Rounds of replacement on a nanobody against a bacterial autotransporter domain

The target is a bacterial protein annotated as containing an autotransporter domain, and the sequence used here may be only one domain of it. Autotransporters are proteins that many Gram-negative bacteria use to deliver a passenger region to the cell surface or beyond. The binder is a nanobody of 112 residues. All structures and binding outcomes described below were computed; none was measured in a laboratory.

Target sequence: MAKSGQNANSFVGRWSYRSFLNNADLKAEPNDLLFGSGTIHLKEEAQDRMGGTIGGPGWSLDLHGSLAYGSPMEARFQGQGIVSGAEWIYAYVGWLVPVWPNSTNALQTAAMVGSVTRVIAHPSGNGGASPAGVVASFYAVRQS

Starting nanobody: EVQLVESGGGLVQAGGSLRLSCVASGIKSISVLMAWYRQPPGNERDWVATIFHDFLTYADSVKGRFTVSRDNAKNTLYLQMNSLEPEDTATYYCWDDFRDIWGQGTLVTVSS

The two are predicted to dock like this:
Amino acid sequence: MAKSGQNANSFVGRWSYRSFLNNADLKAEPNDLLFGSGTIHLKEEAQDRMGGTIGGPGWSLDLHGSLAYGSPMEARFQGQGIVSGAEWIYAYVGWLVPVWPNSTNALQTAAMVGSVTRVIAHPSGNGGASPAGVVASFYAVRQS
Amino acid sequence: EVQLVESGGGLVQAGGSLRLSCVASGIKSISVLMAWYRQPPGNERDWVATIFHDFLTYADSVKGRFTVSRDNAKNTLYLQMNSLEPEDTATYYCWDDFRDIWGQGTLVTVSS
């Protein structure tokens, strides 16, 4: 089939990425809630299959996943890699932030929001462990 | 407003050590994600080390010789540089990820 899915192409590209712990206390400083920061690069590997990377200086995870049709359309992907000698596995589920079709505001930048989950435990930097099952919220903005 | 000021650079013989400091002002606390970069003369700025909460990562060229650390009470990021080589000659910059701000840099010259 010809390339015709506007939503599929809307996930392809480079995205700034930040995730934050889900903490309801408004006194918590946003800086203290930072769970992850980096760049997502998504590419189409096959029809409805996505690949790419998420990472930053000193770390990188290989992304593999897919698009799920629906309203809204959903991207699901898993990142896997070796960071500081240990395996990291994280799962991501995301949706495009709607652009308001009749808005007069031309500054609507493409963004993606969703969840990130630490799939397996891995060492922390202080001799302990970062436990599996922690879920954070992410916000990603298309770079251009 | 918010400023990062690096210090501690200078001239040092190969094999020597220096400790760089990056002091932040105008904020309650430095970012949980901070990094050091360096720009060798006539070259692009290169990543050196990152501290993110309690995770430390290093460029391969400095691993085992450089140590990044911080003192949150002093709003200060540190880079301990040991076993310096002439190839480490550069202007060193600290970077605050959350605020996307850079310091002005401190020059390190390593002589043979």
């Amino acid at each position: 089939m010809a390339k015709s899915g506007q939503n599929a192409n809307s996930f392809v590209g480079r995205w700034s990425y930040r995730s934050f712990l889900n903490n309801a206390d408004l006194k918590a400083e946003p800086n203290d809630l930072l769970f992850g920061s980096g760049t997502i690069h998504l590419k189409e590997e096959a029809q409805d299959r996505m690949g790419g990377t998420i990472g930053g200086p000193g770390w990188s995870l290989d992304l593999h996943g897919s698009l799920a049709y629906g309203s809204p359309m959903e991207a699901r992907f898993q990142g896997q890699g070796i960071v500081s000698g240990a395996e990291w596995i994280y799962a991501y589920v995301g949706w495009l932030v709607p652009v308001w079709p009749n808005s007069t505001n031309a500054l609507q930048t493409a963004a993606m929001v969703g969840s990130v989950t630490r799939v397996i435990a891995h060492p922390s930097g202080n001799g302990g462990a970062s436990p599996a099952g922690v879920v954070a919220s992410f916000y990603a903005v298309r770079q251009s | 407003e918010v400023q990062l000021v690096e210090s501690g650079g200078g001239l040092v013989q190969a094999g020597g050590s220096l400790r760089l400091s990056c002091v932040a002002s105008g904020i309650k606390s430095i970012s949980v994600l901070m990094a050091w970069y360096r720009q060798p003369p006539g070259n692009e700025r290169d990543w050196v080390a990152t501290i993110f909460h309690d995770f430390l990562t290093y460029a391969d060229s400095v691993k085992g010789r450089f140590t990044v650390s911080r003192d949150n009470a002093k709003n200060t990021l540190y880079l301990q540089m040991n076993s310096l080589e002439p190839e480490d000659t550069a202007t060193y910059y600290c970077w605050d990820d959350f605020r996307d701000i850079w310091g002005q840099g401190t020059l390190v010259t390593v002589s043979s």

Residues are numbered sequentially along each chain as shown, so the nanobody numbers do not follow a standard antibody scheme. The site on the target combines a short helical stretch (P30, N31, D32, L33) with strand residues such as R18, F20, F35, S37, W59, W88 and R118, and loops that contribute L34, P57, G58 and the run from H122 to N126. It is a mixed surface: greasy patches lie beside two arginines and the acidic E29 and D32. In the starting model, CDR1 and CDR3 of the nanobody meet around the target's N31, while CDR2 reaches over L34 toward S124 and N126.

Round 1. The first replacement was I30→L in CDR1. I30 met the target through its backbone, which hydrogen-bonded to the target's N31. The calculation ranked the variant about level with the baseline, so the start was kept. L30 held the same backbone bond, although the neighboring S31 lost its own hydrogen bond to N31 in the model. Swapping one aliphatic side chain for another probably mattered little because the contact belongs to the backbone.

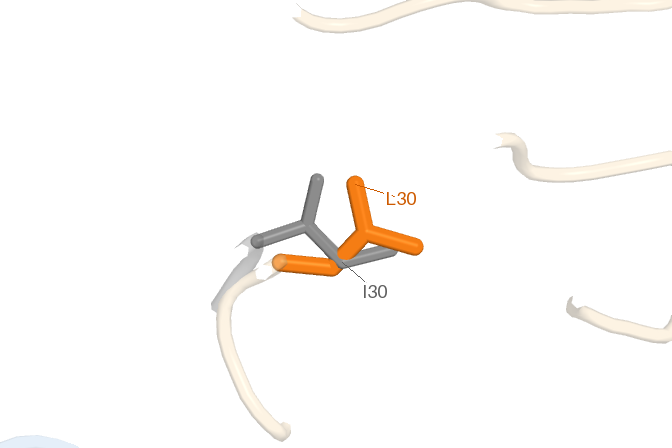
Close-up of I30→L, with the old side chain in gray and the new one in orange; target residues would be blue, but none is close enough to be drawn. Each close-up shows one of several predicted models, with close polar atoms joined by dashes; a bond that most other predictions lack is treated as absent in the text.

Round 2. Next came F98→V in CDR3. F98 packed against the target's F20, P30 and N31. The replacement was strongly disfavored by the calculation, and the baseline stood. V98 kept only its packing on N31, and the hydrogen bonds that I30, S31 and V32 had made to N31 disappeared as well. Valine is smaller and lacks an aromatic ring, so it probably could not fill the space that phenylalanine had occupied.

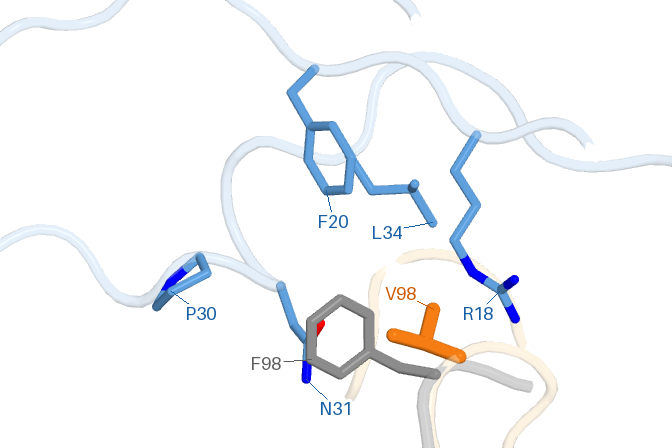
Close-up of F98→V with the target's R18, F20, P30, N31 and L34.

Round 3. In CDR2, H53→F was tried. The side chain of H53 hydrogen-bonded to the backbone of the target's L34. This variant came out far behind in the prediction and was dropped. The model could not place F53 with any confidence. A likely reason is that phenylalanine cannot make the hydrogen bond that histidine had supplied.

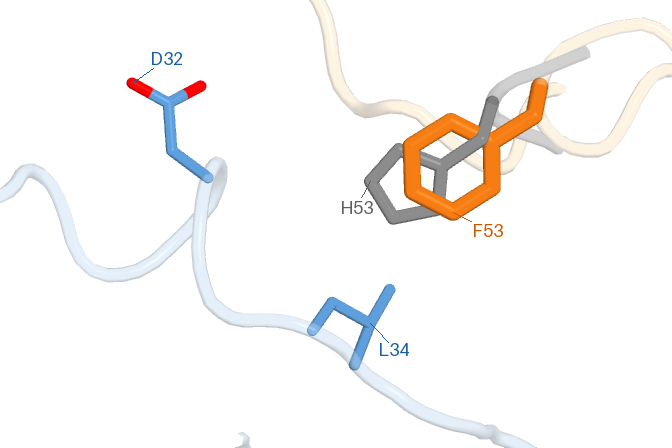
Close-up of H53→F with the target's D32 and L34.

Round 4. Two replacements were made together, D54→H/F98→Q. D54 hydrogen-bonded to the target's N126 and packed on it, and F98 sat on F20, P30 and N31. The pair ranked worse, and the baseline was unchanged. H54 preserved both contacts with N126, whereas Q98 touched only N31. The polar glutamine may suit this partly greasy pocket poorly, but the round does not separate the two changes.

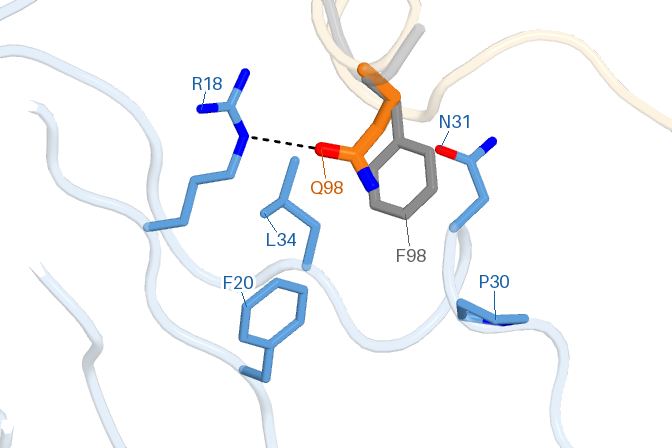
Close-up of F98→Q with the target's R18, F20, P30, N31 and L34.

Round 5. Position 30 was revisited with I30→V, again starting from a residue whose backbone hydrogen-bonded to the target's N31. The change was predicted to be harmless, with no real gain or loss, and it was not carried forward. V30 made the same backbone bond, which fits the idea that small differences in aliphatic shape count for little here.

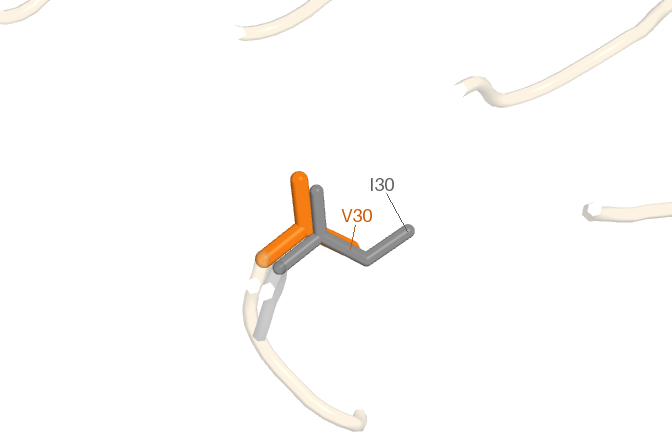
Close-up of I30→V, with no target residue close enough to be drawn.

Round 6. L56→I altered a CDR2 residue that only grazed the target's S84. Predicted affinity was essentially unchanged, and L56 stayed. I56 grazed S84 in the same way. The two side chains are similar in size and greasiness, so a neutral result is unsurprising.

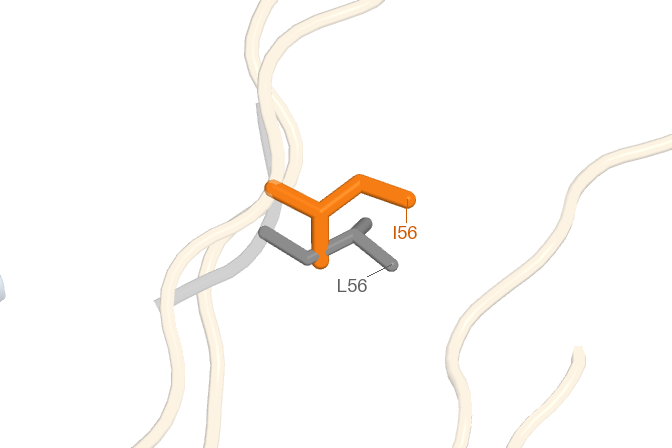
Close-up of L56→I, with no target residue close enough to be drawn.

Round 7. S29→H changed a CDR1 residue that made only slight contact with the target's N31. Predicted affinity increased, and H29 entered the baseline. The new side chain lay lightly against three target residues, E29, N31 and D32. Histidine is larger than serine and still polar, which probably helps it reach this acidic edge.

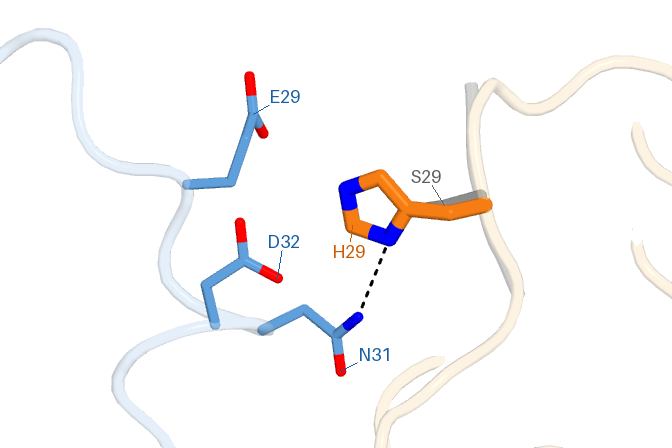
Close-up of S29→H with the target's E29, N31 and D32.

Round 8. L33→S was then made on the H29 baseline. L33, in CDR1, packed on the target's L34. The calculation ranked the variant far worse, and L33 was retained. S33 had only faint contact with L34 and S37. Serine is small and polar, so it probably gave up the greasy contact with L34.

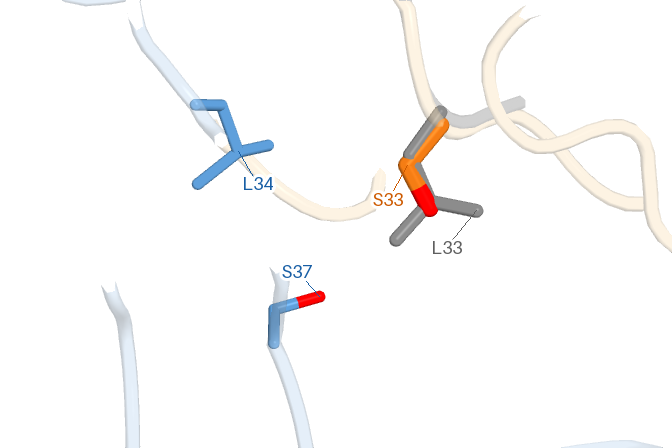
Close-up of L33→S with the target's L34 and S37.

Round 9. Two CDR1 positions changed at once, H29→Y/L33→M. H29 rested lightly on the target's E29, N31 and D32, and L33 packed on L34. The pair was predicted to be very harmful, and neither change was kept. Y29 packed on E29, M33 made only slight contact with L34 and S37, and the backbone of D54 gained a hydrogen bond with the backbone of G125. The weakened packing on L34 may have contributed, as it may have with serine, but the share of each replacement is unknown.

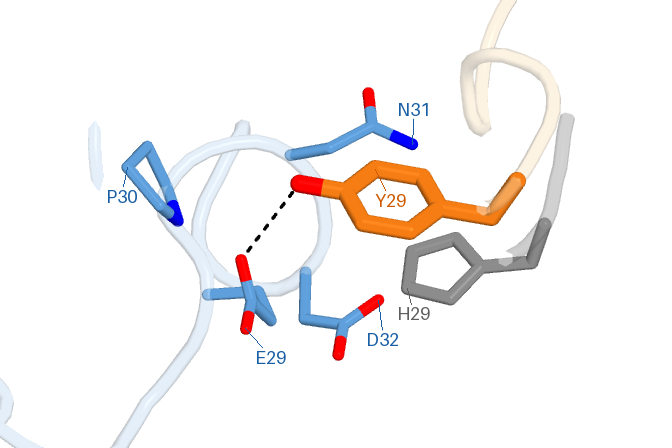
Close-up of H29→Y with the target's E29, P30, N31 and D32.

Round 10. Another pair followed, S31→G/H53→R. S31 hydrogen-bonded to the target's N31, and the side chain of H53 to the backbone of L34. Together they came out ahead in the prediction, and both joined the baseline. G31 kept only a light touch on N31, while R53 hydrogen-bonded to the backbone of both D32 and L34; F55 also gained packing on S124. Arginine's longer, positively charged side chain probably suits this spot beside D32, though the gain belongs to the pair.

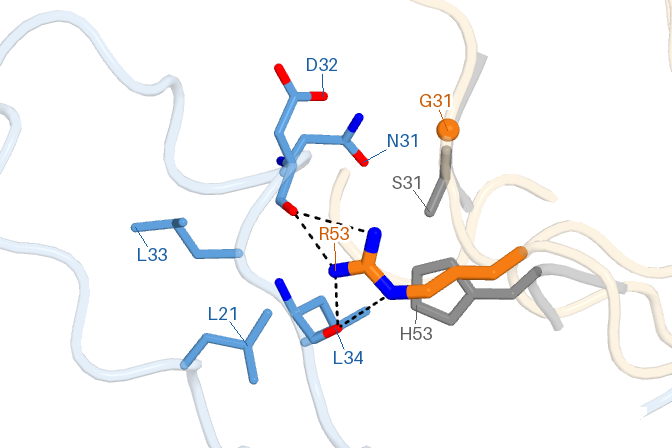
Close-up of H53→R/S31→G with the target's L21, N31, D32, L33 and L34.

Round 11. H29→K tested the earlier CDR1 change again. In the current baseline, H29 hydrogen-bonded to the target's D32. The lysine variant ranked about the same, so H29 remained. K29 formed a salt bridge with D32 in place of that hydrogen bond. Either side chain can pair with an acidic partner, which may be why the model hardly distinguished them.

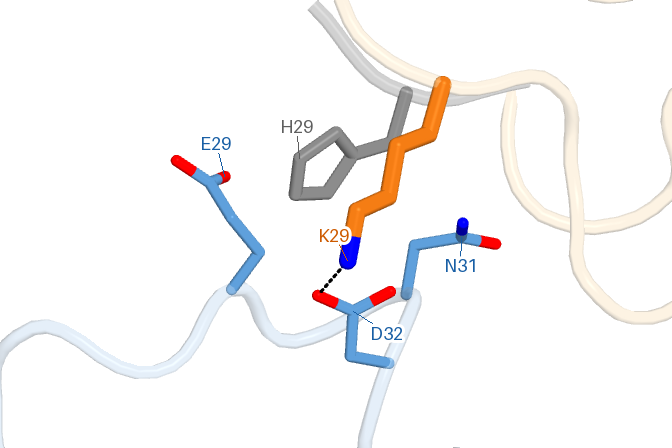
Close-up of H29→K with the target's E29, N31 and D32.

Round 12. In CDR3, D97→S/R99→L were combined. D97 formed a salt bridge and a backbone hydrogen bond with the target's R18, plus a hydrogen bond to S37, and R99 packed on N31. Predicted affinity decreased sharply, and the baseline held. S97 kept only the bond to S37, L99 found no lasting contact, and V32 lost both its backbone bond to N31 and its packing there. Serine has no charge to offer R18, a plausible part of the loss, but the two changes cannot be told apart.

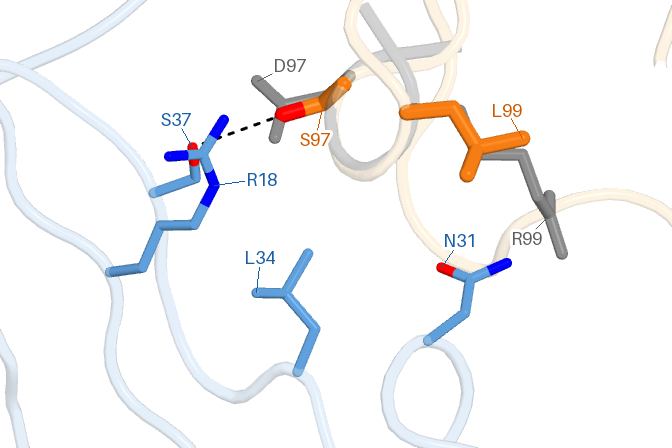
Close-up of D97→S/R99→L with the target's R18, N31, L34 and S37.

Round 13. G31→E/D54→P came next. G31 lightly touched the target's N31, while D54 packed on N126 and shared a backbone-to-backbone hydrogen bond with G125. The calculation placed this pair far below the baseline, which was left as it was. Neither new residue could be positioned with confidence. Proline removes the negative charge at 54 and limits backbone hydrogen bonding, which may have hurt, but the effect of E31 is not isolated.

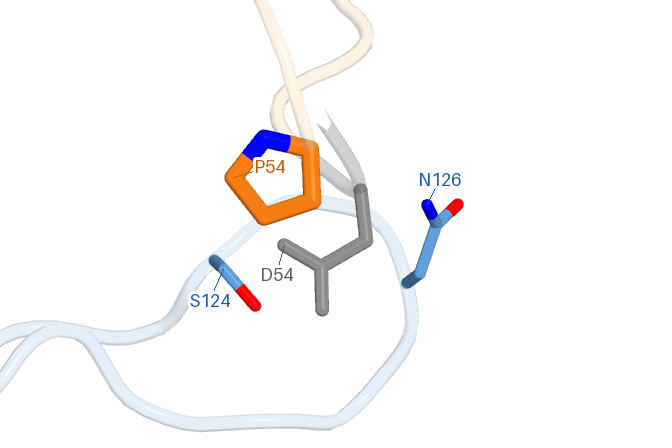
Close-up of D54→P with the target's S124 and N126.

Round 14. F52→T replaced a CDR2 phenylalanine that packed on the target's L34, F35 and G36. The change was favored by the calculation, and T52 became part of the baseline. T52 itself made no lasting contact. Elsewhere, V32 packed on D32, T50 hydrogen-bonded to the backbone of P57, and R53 packed on L21; against that, F55 lost its packing on V83 and S124, and D97 its backbone bond to R18. With gains and losses so mixed, the contacts do not clearly explain the improvement.

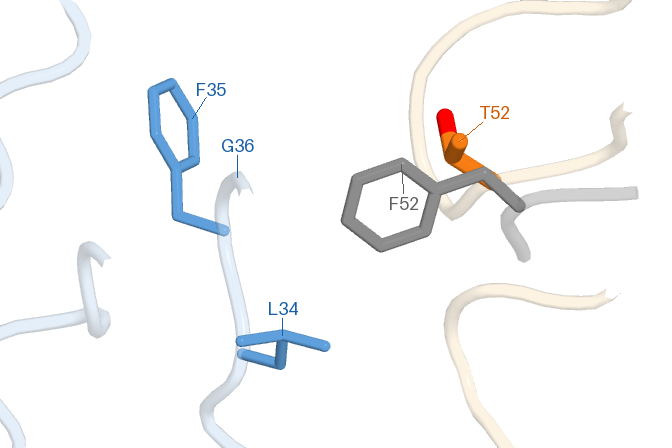
Close-up of F52→T with the target's L34, F35 and G36.

Round 15. I30→D/R99→M were tried together. The backbone of I30 hydrogen-bonded to the target's N31, and R99 packed on the same residue. The pair ranked far worse and was rejected. Neither D30 nor M99 kept a steady contact, H29 lost its hydrogen bond and packing with D32, and V32 lost its backbone bond to N31. A new negative charge near the acidic D32 may have been unwelcome, though R99→M could share the blame.

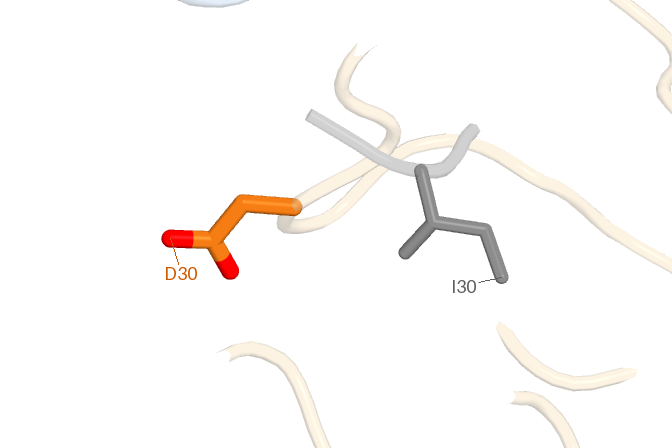
Close-up of I30→D, with the old binder laid onto the new pose and no target residue close enough to be drawn.

Round 16. R99→G was made alone, removing the side chain that packed on the target's N31. It was predicted to be harmful, though less severely than the previous pair, and R99 stayed. G99 made no steady contact. The I30 backbone bond to N31, V32's packing on N31 and D54's packing on R118 were lost too. Glycine has no side chain to pack with, which probably explains the direct loss.

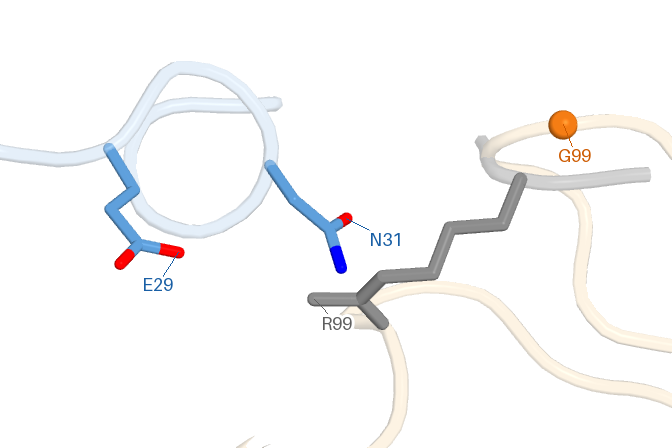
Close-up of R99→G with the target's E29 and N31.

The best design overall was the one reached in round 14, carrying S29→H, S31→G, H53→R and F52→T. It ranked far better than the start in the prediction, and its modelled interface is confident.

Final design: EVQLVESGGGLVQAGGSLRLSCVASGIKHIGVLMAWYRQPPGNERDWVATITRDFLTYADSVKGRFTVSRDNAKNTLYLQMNSLEPEDTATYYCWDDFRDIWGQGTLVTVSS

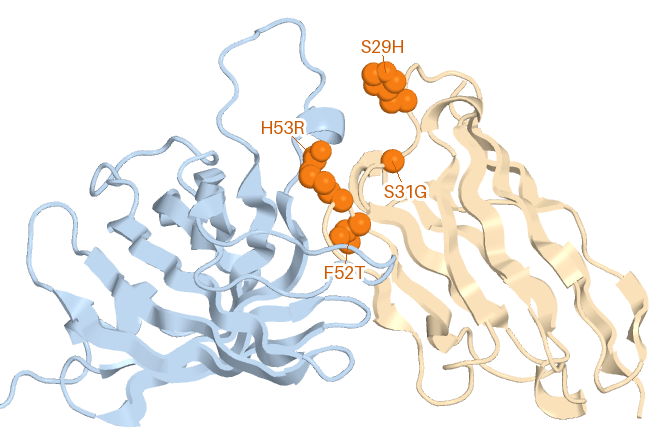
The whole final complex, with the target in pale blue, the binder in pale orange, and the side chains that differ from the start shown as orange spheres.

What the predictions favor at this site is a CDR1 and CDR3 that close around the target's N31 and L34, with CDR2 reaching across to the loops. At 98 they favor phenylalanine, set among F20, P30, N31 and L34; valine alone was strongly disfavored, and glutamine fell behind in a pair. At 33, leucine packing on L34 looks best: serine failed alone, and methionine failed alongside another change. Position 30 tolerates leucine or valine while its backbone holds N31, but aspartate is a doubtful choice, having been tested only in a losing pair.

Position 29 favors a polar side chain able to engage D32, with histidine and lysine nearly equal. Position 53 wants a hydrogen-bonding side chain: phenylalanine lost badly, while arginine arrived in a winning pair with G31. Arginine is worth keeping at 99, since glycine alone ranked worse. An acidic residue at 97 is a cautious preference, because serine was tested only with a second change and the final model shows D97 bonding to S37 rather than R18. D54 also merits keeping, as its final model includes a salt bridge with R118, but its replacements were never tested alone. At 52, bulk is not needed, since threonine outranked phenylalanine. The main things to avoid are shrinking the greasy contacts at 33 and 98 and losing the hydrogen bonding at 53.